A lysine on a helix of SpoVS, the stage V sporulation protein of Bacillota, stands out in this site: the starting antibody Fv meets it with both backbone hydrogen bonds and a salt bridge.

Target sequence: MSIQVLKVSGNSNINAVADTINKYVDEYGIVHIDAIGVKATYMTVKALIQAVEYLVSKGYRFNLRPYYVKVNTAGNDIQPISKTAIRWTLIAKGK

Starting design: VH: QVQLVQSGAEVKKPGASVKVSCKASGYTFTDYPIHWVRQAPGQGLEWMGYIKPADGNTKYNEKFKGKATMTSDTSASTAYMELSSLRSDDTAVYYCARAAQSKMAFAYWGQGTTVTVSS VL: DIVMTQSPSTLSASVGDRVTITCKASQSVLYLVAWYQQKPGKAPKLLISDASNLQSGVPSRFSGSGSGTEFTLTISSLQPDDFATYFCQQFHSSTDTFGQGTKLEIK

This is the structural model for those sequences.
């Protein structure tokens, strides 16, 4: 099973992130959300609160688990650099 | 390697229906939705919707509700799109597509099925 | 629905030129934009995912940038194989939408 990954930055719009989380959950039932650093983490937490409130309002059951992962910052001309991200895995099941 | 192979071109009269197939290979069919995209002659691309083979759930672009019906056959690793009550403005190339691994962009496309509706 | 507006609609250019195609979203789509190349009679080909990630096998003269509402596709030195139609697409909303397309023609 392939799990879609949404990357969040400190410049992300909270409402847009929450809407995207809900789209991924609707399409796949599961999504990874990755954040590196304090600003991105703050934005992710705020967006997750909105996304979960939506899921509750629709009667979905869900699990949300944060943990650390190593991610590569693959760039066009930049050598990959391994960084530690916080990953949230959100799994939602219908009603 | 991931492949999406579509059924051949169709010529239909107004009022008829057509069912386009999209056979998937090279991956676990139930792991990804199959999306359908329309391109009318000389026009851009329009997203029509998707089917999730794992549970049969669909999402339709509102523009195509009532026109398109998306189904799948997991045992055949094949998605279908049926167009009903064909009109001349349904003449188009219809593509199936699948997202890239871990991304939403469509990395894999069928070759397209031309549906021509003429009297 | 989120409207993706491409500019220009048609672009005439010569081999070796640097060309830029812009796509504007009617609201923020984060980085969730792809660029496709399409030649007549062929399916679209993914060039760029997630605004800036070059797809494997795509020449490095293609690059993408942007976030939020404004995105660009750049071809640094146009080659004969690059004359085609280019589309942007957003995946932020539940209804995916494409830009109307930019036809890149030989001058």
């Amino acid at each position: 099973m392939s799990i879609q990954v949404l990357k969040v930055s400190g410049n992300s719009n909270i409402n847009a992130v929450a809407d995207t989380i809900n789209k991924y959950v609707d399409e796949y039932g599961i999504v990874h959300i990755d954040a590196i650093g304090v600003k991105a983490t703050y934005m992710t937490v705020k967006a997750l609160i909105q996304a979960v409130e939506y899921l509750v309002s629709k009667g979905y059951r869900f699990n949300l688990r944060p943990y650390y992962v190593k991610v590569n910052t693959a760039g066009n001309d930049i050598q990959p650099i391994s960084k530690t991200a916080i990953r949230w895995t959100l799994i939602a099941k219908g009603k | 390697q991931v492949q999406l192979v579509q059924s051949g071109a169709e010529v239909k009269k107004p009022g008829a229906s057509v069912k386009v197939s999209c056979k998937a290979s090279g991956y676990t069919f139930t792991d990804y939705p199959i999306h359908w995209v329309r391109q009318a002659p000389g026009q851009g691309l329009e997203w029509m919707g998707y089917i999730k083979p794992a549970d049969g759930n669909t999402k339709y672009n509102e523009k195509f509700k009532g026109k398109a019906t998306m189904t799948s056959d997991t045992s055949a690793s094949t998605a279908y799109m049926e167009l009903s009550s064909l009109r001349s403005d349904d003449t188009a190339v219809y593509y199936c597509a699948r997202a890239a691994q871990s991304k939403m962009a469509f990395a894999y496309w069928g070759q397209g099925t031309t549906v021509t509706v003429s009297s | 629905d989120i409207v993706m507006t491409q500019s220009p609609s048609t672009l005439s250019a010569s081999v070796g030129d640097r060309v830029t195609i812009t796509c504007k979203a009617s609201q923020s789509v984060l980085y969730l934009v792809a660029w496709y190349q399409q030649k007549p009679g062929k399916a679209p080909k993914l060039l760029i995912s997630d605004a800036s990630n070059l797809q494997s096998g795509v020449p490095s003269r293609f690059s993408g940038s942007g976030s939020g509402t404004e995105f660009t596709l750049t071809i640094s030195s146009l080659q004969p194989d690059d004359f085609a139609t280019y589309f942007c697409q957003q995946f932020h909303s539940s209804t995916d939408t494409f830009g109307q397309g930019t036809k890149l023609e030989i001058k």

Every structure and outcome here is computed, and none has been confirmed by experiment. The prefixes H: and L: mark the antibody's heavy and light chains, and residues without a prefix belong to the target. Numbering is sequential along each chain. Each candidate makes one or more swaps in the template, the best design so far, and is compared with it.

## Candidate 1: L:Y31D

Q: Is the L:Y31D variant predicted to bind the target more tightly than the template does?

A: No, far less tightly. In CDR-L1, L:Y31 lies against the strand residues L6 and K7 and hydrogen-bonds to the K7 backbone. With aspartate, no reliable binding arrangement emerges. A short, charged side chain probably cannot cover the nonpolar surface or reach the backbone as tyrosine does.

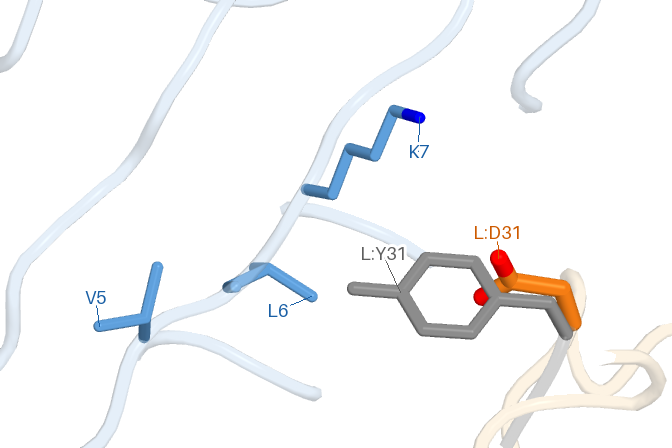
L:Y31D is shown beside V5, L6 and K7, with the old side chain gray, the new one orange and the target's residues blue. Each close-up shows one of several predicted models, with close polar atoms joined by dashes; a bond that most other predictions lack is treated as absent in the text.

## Candidate 2: H:K52Y and L:Y31D

Q: Is H:K52Y with L:Y31D an upgrade over the template for binding?

A: No, it's a large predicted downgrade. H:K52 in CDR-H2 hydrogen-bonds to the D26 backbone and rests against E27, an acidic neighbor suited to lysine. This candidate gives up both that lysine and the tyrosine on the strand, and its placement is uncertain. Since L:Y31D does great harm alone, the effect of H:K52Y is unknown.

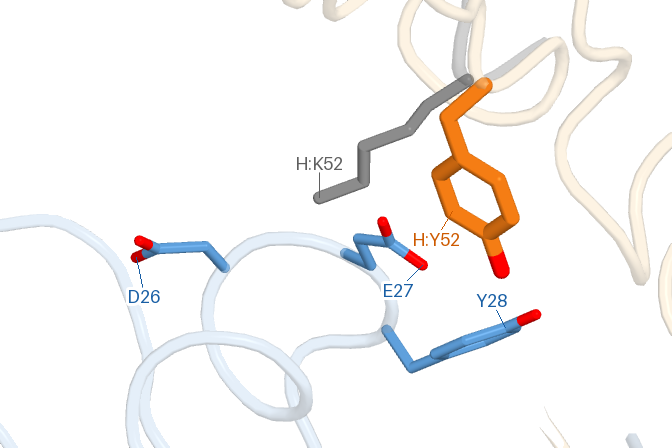
H:K52Y appears near D26, E27 and Y28, with the variant laid onto the template's pose.

## Candidate 3: L:F91Y

Q: Would the L:F91Y variant bind the target more weakly than the template, or more strongly?

A: Much more strongly, by prediction, and it becomes the template. This CDR-L3 position hydrogen-bonds to K23 through its backbone both before and after the swap, while elsewhere H:M104 gains contact with E27. The added hydroxyl has no evident partner on the target. It may help settle the antibody's loops, but the contacts do not explain so large a gain.

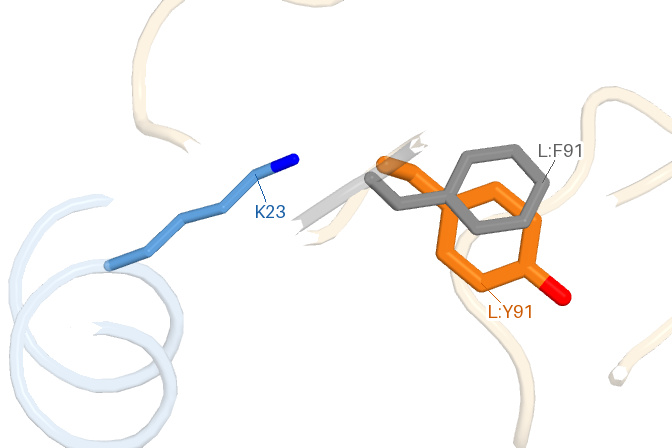
L:F91Y is shown with the target's K23.

## Candidate 4: H:M104E and L:D96E

Q: Might the variant with H:M104E and L:D96E be expected to bind more poorly?

A: Yes, much poorer binding is expected. In the template, H:M104 of CDR-H3 nestles among Q4, Y24, E27 and Y28, and L:D96 of CDR-L3 forms the salt bridge with K23. The variant finds no convincing fit. Glutamate may be unwelcome beside aromatic rings and E27, and a longer acid may misalign the salt bridge, but the two effects cannot be separated.

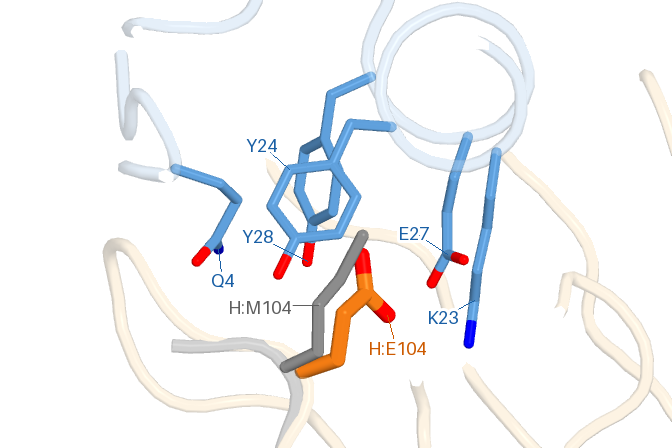
H:M104E appears among Q4, K23, Y24, E27 and Y28, with the variant laid onto the template's pose.

## Candidate 5: H:M104G

Q: Does the H:M104G variant bind more tightly than the template in the prediction?

A: No, far less tightly. Glycine removes the whole side chain that lies among Q4, Y24, E27 and Y28, and the complex can no longer be modelled with confidence. The likely cost is an unfilled hollow, perhaps along with a floppier CDR-H3.

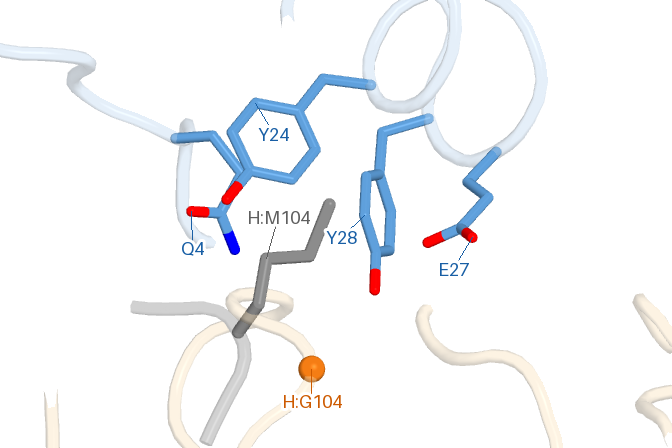
H:M104G is shown with Q4, Y24, E27 and Y28.

## Candidate 6: H:Y32L and L:Y31N

Q: Is H:Y32L with L:Y31N an upgrade for binding?

A: No, it's a steep computed downgrade. H:Y32 in CDR-H1 leans on S2 and Y28, while L:Y31 holds the strand at L6 and K7. With both rings replaced, the antibody has no dependable position. Leucine and asparagine may lack the necessary reach and flat surface, though neither swap can be blamed individually.

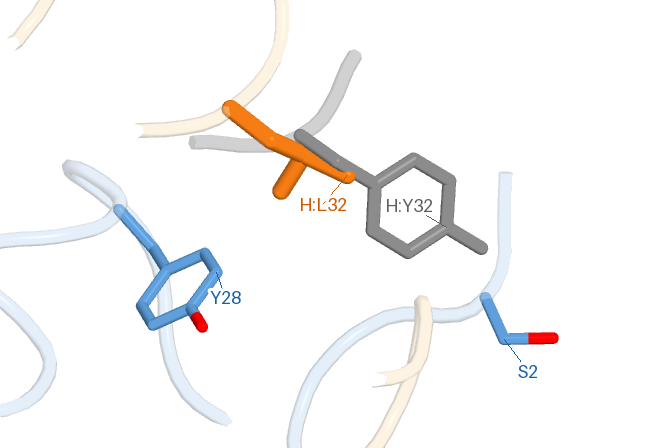
H:Y32L is shown beside S2 and Y28.

## Candidate 7: H:A99F and H:Q101H

Q: Would binding be weaker or stronger with H:A99F and H:Q101H?

A: Much weaker, the prediction says. Both positions are in CDR-H3, where H:A99 just grazes Y28 and the H:Q101 backbone hydrogen-bonds to S2. The variant's structure is too uncertain to read new contacts from. Phenylalanine might crowd a space sized for alanine, but the histidine could also contribute.

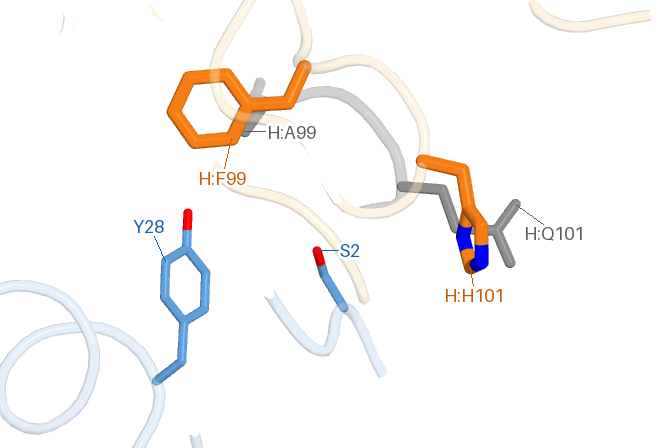
H:A99F and H:Q101H are shown with S2 and Y28.

## Candidate 8: L:L32F

Q: Might the L:L32F variant be expected to bind more poorly?

A: Yes, far poorer binding is expected. L:L32 in CDR-L1 fits against L6 on the strand and T20 on the helix. Phenylalanine is also hydrophobic, yet it yields no trustworthy complex. Shape therefore seems to matter here, and the larger, rigid ring probably does not fit.

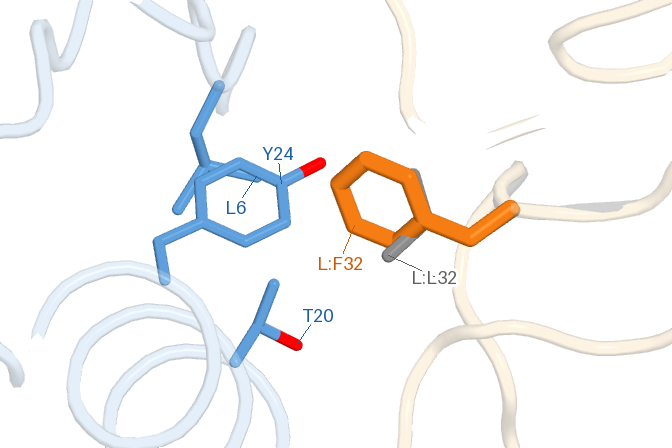
L:L32F is shown with L6, T20 and Y24.

## Candidate 9: L:H92A

Q: Is the L:H92A variant modelled to bind more tightly than the template does?

A: Yes, more tightly, and the swap is carried forward. In CDR-L3, the histidine touches A16 and hydrogen-bonds to T20, whereas alanine bonds to T20 through its backbone. In CDR-L1, L:S28 now meets N13 and L:L30 reaches S12. Removing the ring may let the light chain settle closer, so a side chain that makes contacts can still be worth trimming.

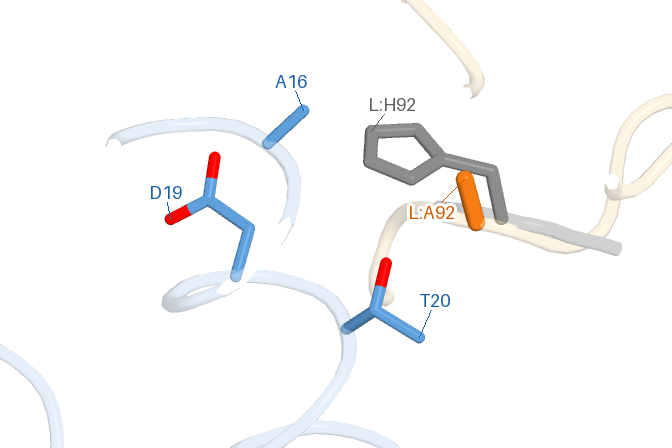
L:H92A is shown beside A16, D19 and T20.

## Candidate 10: H:Q101K and H:K103S

Q: Is H:Q101K with H:K103S an upgrade over the template for binding?

A: Yes, it's a predicted upgrade, and both swaps join the template. H:Q101 only brushes S2 in the outgoing template, while H:K101 makes a backbone hydrogen bond to it. H:S103 keeps the backbone bond to Q4 that H:K103 makes. Moving the lysine along CDR-H3 may help the loop line up with the target's N-terminus, but the credit belongs to the pair.

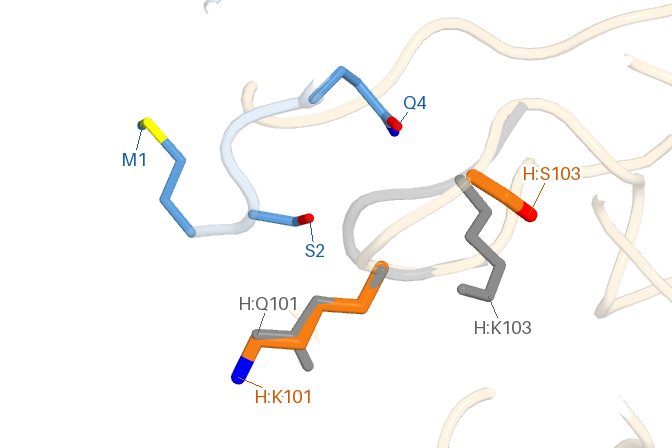
H:Q101K and H:K103S are shown with M1, S2 and Q4.

## Candidate 11: H:S102T

Q: Would the H:S102T variant bind more weakly than the template, or more strongly?

A: Probably neither; predicted binding is roughly equal, and the template stays. Serine at this CDR-H3 position skims S2 and Q4, and threonine skims I3 and Q4. The extra methyl group apparently finds little to grip or disturb.

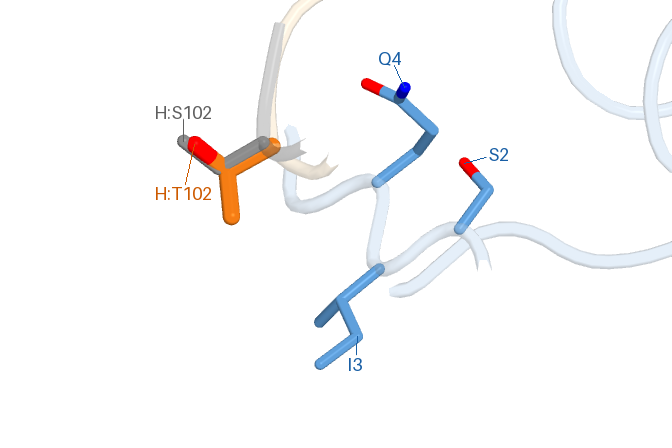
H:S102T is shown beside S2, I3 and Q4.

## Candidate 12: H:M104L

Q: Might the H:M104L variant be expected to bind more poorly?

A: No; similar binding is expected, and methionine stays. H:M104 contacts K23, Y24, E27 and Y28. Leucine keeps K23, Y24 and Y28 and trades E27 for Q4, while the hydrogen bond from H:H35 to E27 disappears. Set beside the glycine result, this suggests that the position needs hydrophobic bulk, which either side chain can supply.

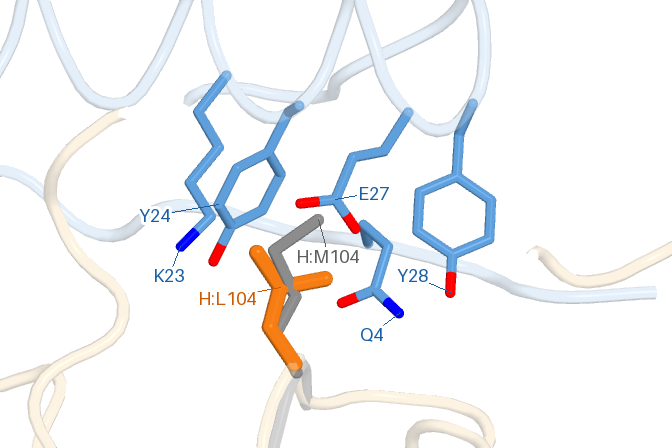
H:M104L is shown among Q4, K23, Y24, E27 and Y28.

## Candidate 13: L:Y91H and L:T95P

Q: Is the variant with L:Y91H and L:T95P predicted to bind more tightly than the template?

A: No, about as tightly, so neither swap is kept. L:H91 preserves the backbone bond to K23, and neither L:T95 nor L:P95 consistently touches the target. K23 loses its contact with H:M104 and its bond to the L:S93 backbone at little net cost. Histidine may serve as a polar ring much as tyrosine does, although the two swaps could be offsetting each other.

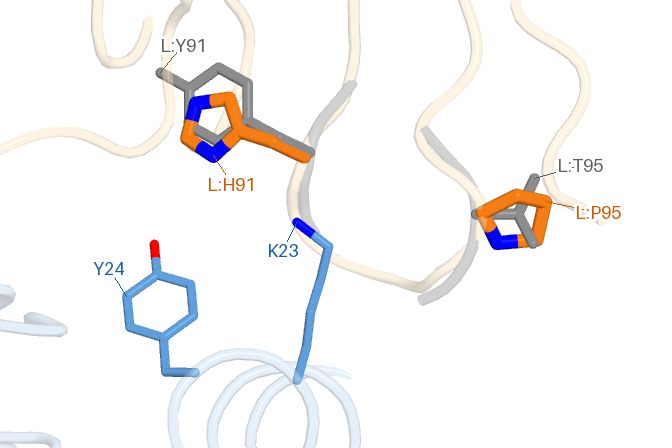
L:Y91H and L:T95P are shown with K23 and Y24.

## Candidate 14: L:Y31V

Q: Is L:Y31V an upgrade for binding?

A: No, it's a modelled downgrade. Tyrosine covers L6 and K7 and bonds to the K7 backbone, whereas valine makes no lasting contact with the target. It appears too short to reach the strand, and its side chain cannot form a hydrogen bond.

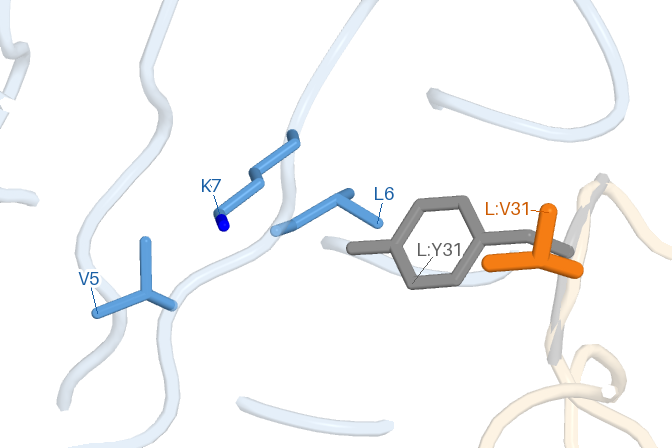
L:Y31V is shown beside V5, L6 and K7.

## Candidate 15: L:Y31F and L:D96K

Q: Would L:Y31F with L:D96K make binding weaker or stronger?

A: Far weaker, according to the prediction. Phenylalanine keeps the ring but lacks the hydroxyl for the K7 backbone, and L:D96K replaces the salt-bridge partner of K23 with a like charge. No credible arrangement results. Repulsion is a plausible cause, but this pair cannot show whether phenylalanine alone would be tolerated.

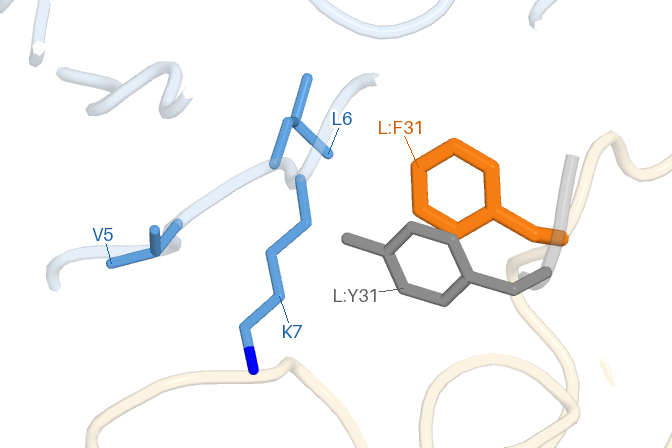
L:Y31F is shown beside V5, L6 and K7.

## Candidate 16: H:S102T and L:Y31M

Q: Might the variant with H:S102T and L:Y31M be expected to bind more poorly?

A: Yes, poorer binding is expected. Methionine loses the tyrosine's hold on L6 and K7 and finds no stable substitute. Threonine again shifts a glancing contact from S2 to I3, and H:K101 gains contact with I3. Because H:S102T alone is about neutral, L:Y31M probably causes the loss, suggesting that a flexible hydrophobic chain cannot stand in for tyrosine.

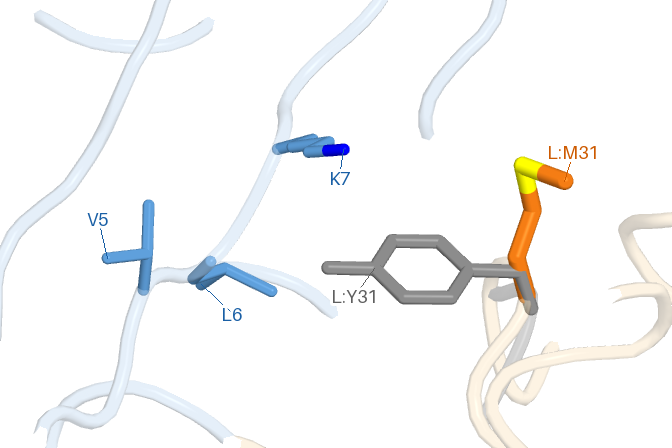
L:Y31M is shown beside V5, L6 and K7.

## The final template and what the target favors

The best design overall is candidate 10, which carries L:F91Y, L:H92A, H:Q101K and H:K103S. It is predicted to bind far better than the starting design, and its interface is modelled with confidence.

Final sequence: VH: QVQLVQSGAEVKKPGASVKVSCKASGYTFTDYPIHWVRQAPGQGLEWMGYIKPADGNTKYNEKFKGKATMTSDTSASTAYMELSSLRSDDTAVYYCARAAKSSMAFAYWGQGTTVTVSS VL: DIVMTQSPSTLSASVGDRVTITCKASQSVLYLVAWYQQKPGKAPKLLISDASNLQSGVPSRFSGSGSGTEFTLTISSLQPDDFATYFCQQYASSTDTFGQGTKLEIK

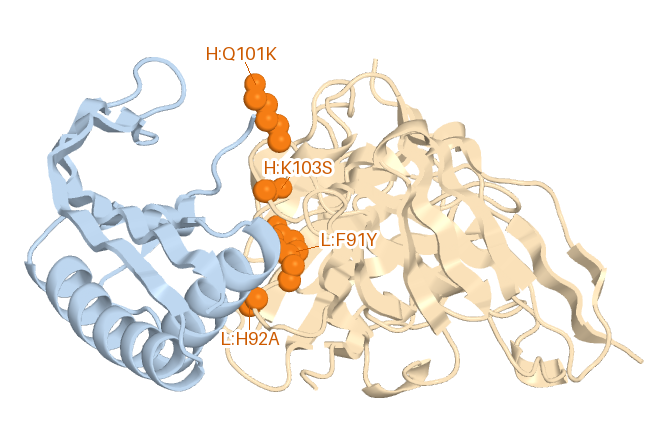
The whole final complex is shown with the target pale blue, the binder pale orange and the side chains that differ from the start as orange spheres.

The predictions favor a binder that surrounds K23 with an acid at L:D96 and backbone hydrogen bonds from L:Y91 and L:S93. Tyrosine does much better than phenylalanine at L:91, and a small alanine does better than histidine at L:92. On the strand side, they favor tyrosine at L:31, with its ring on L6 and K7 and its hydroxyl at the K7 backbone, and leucine at L:32 against T20.

In the heavy chain, they favor methionine or leucine at H:104 against Y24 and Y28, and the pairing of H:K101 and H:S103, whose backbones bond to S2 and Q4. H:102 accepts serine or threonine. H:P33, H:H35, H:Y50 and H:K52 gather around E27, though their individual contributions are untested.

The predictions argue against aspartate, valine or methionine at L:31, a bulky ring at L:32 and glycine at H:104. An acid at H:104, a positive charge at L:96 and a large residue at H:99 also look risky, though each appears only alongside another swap.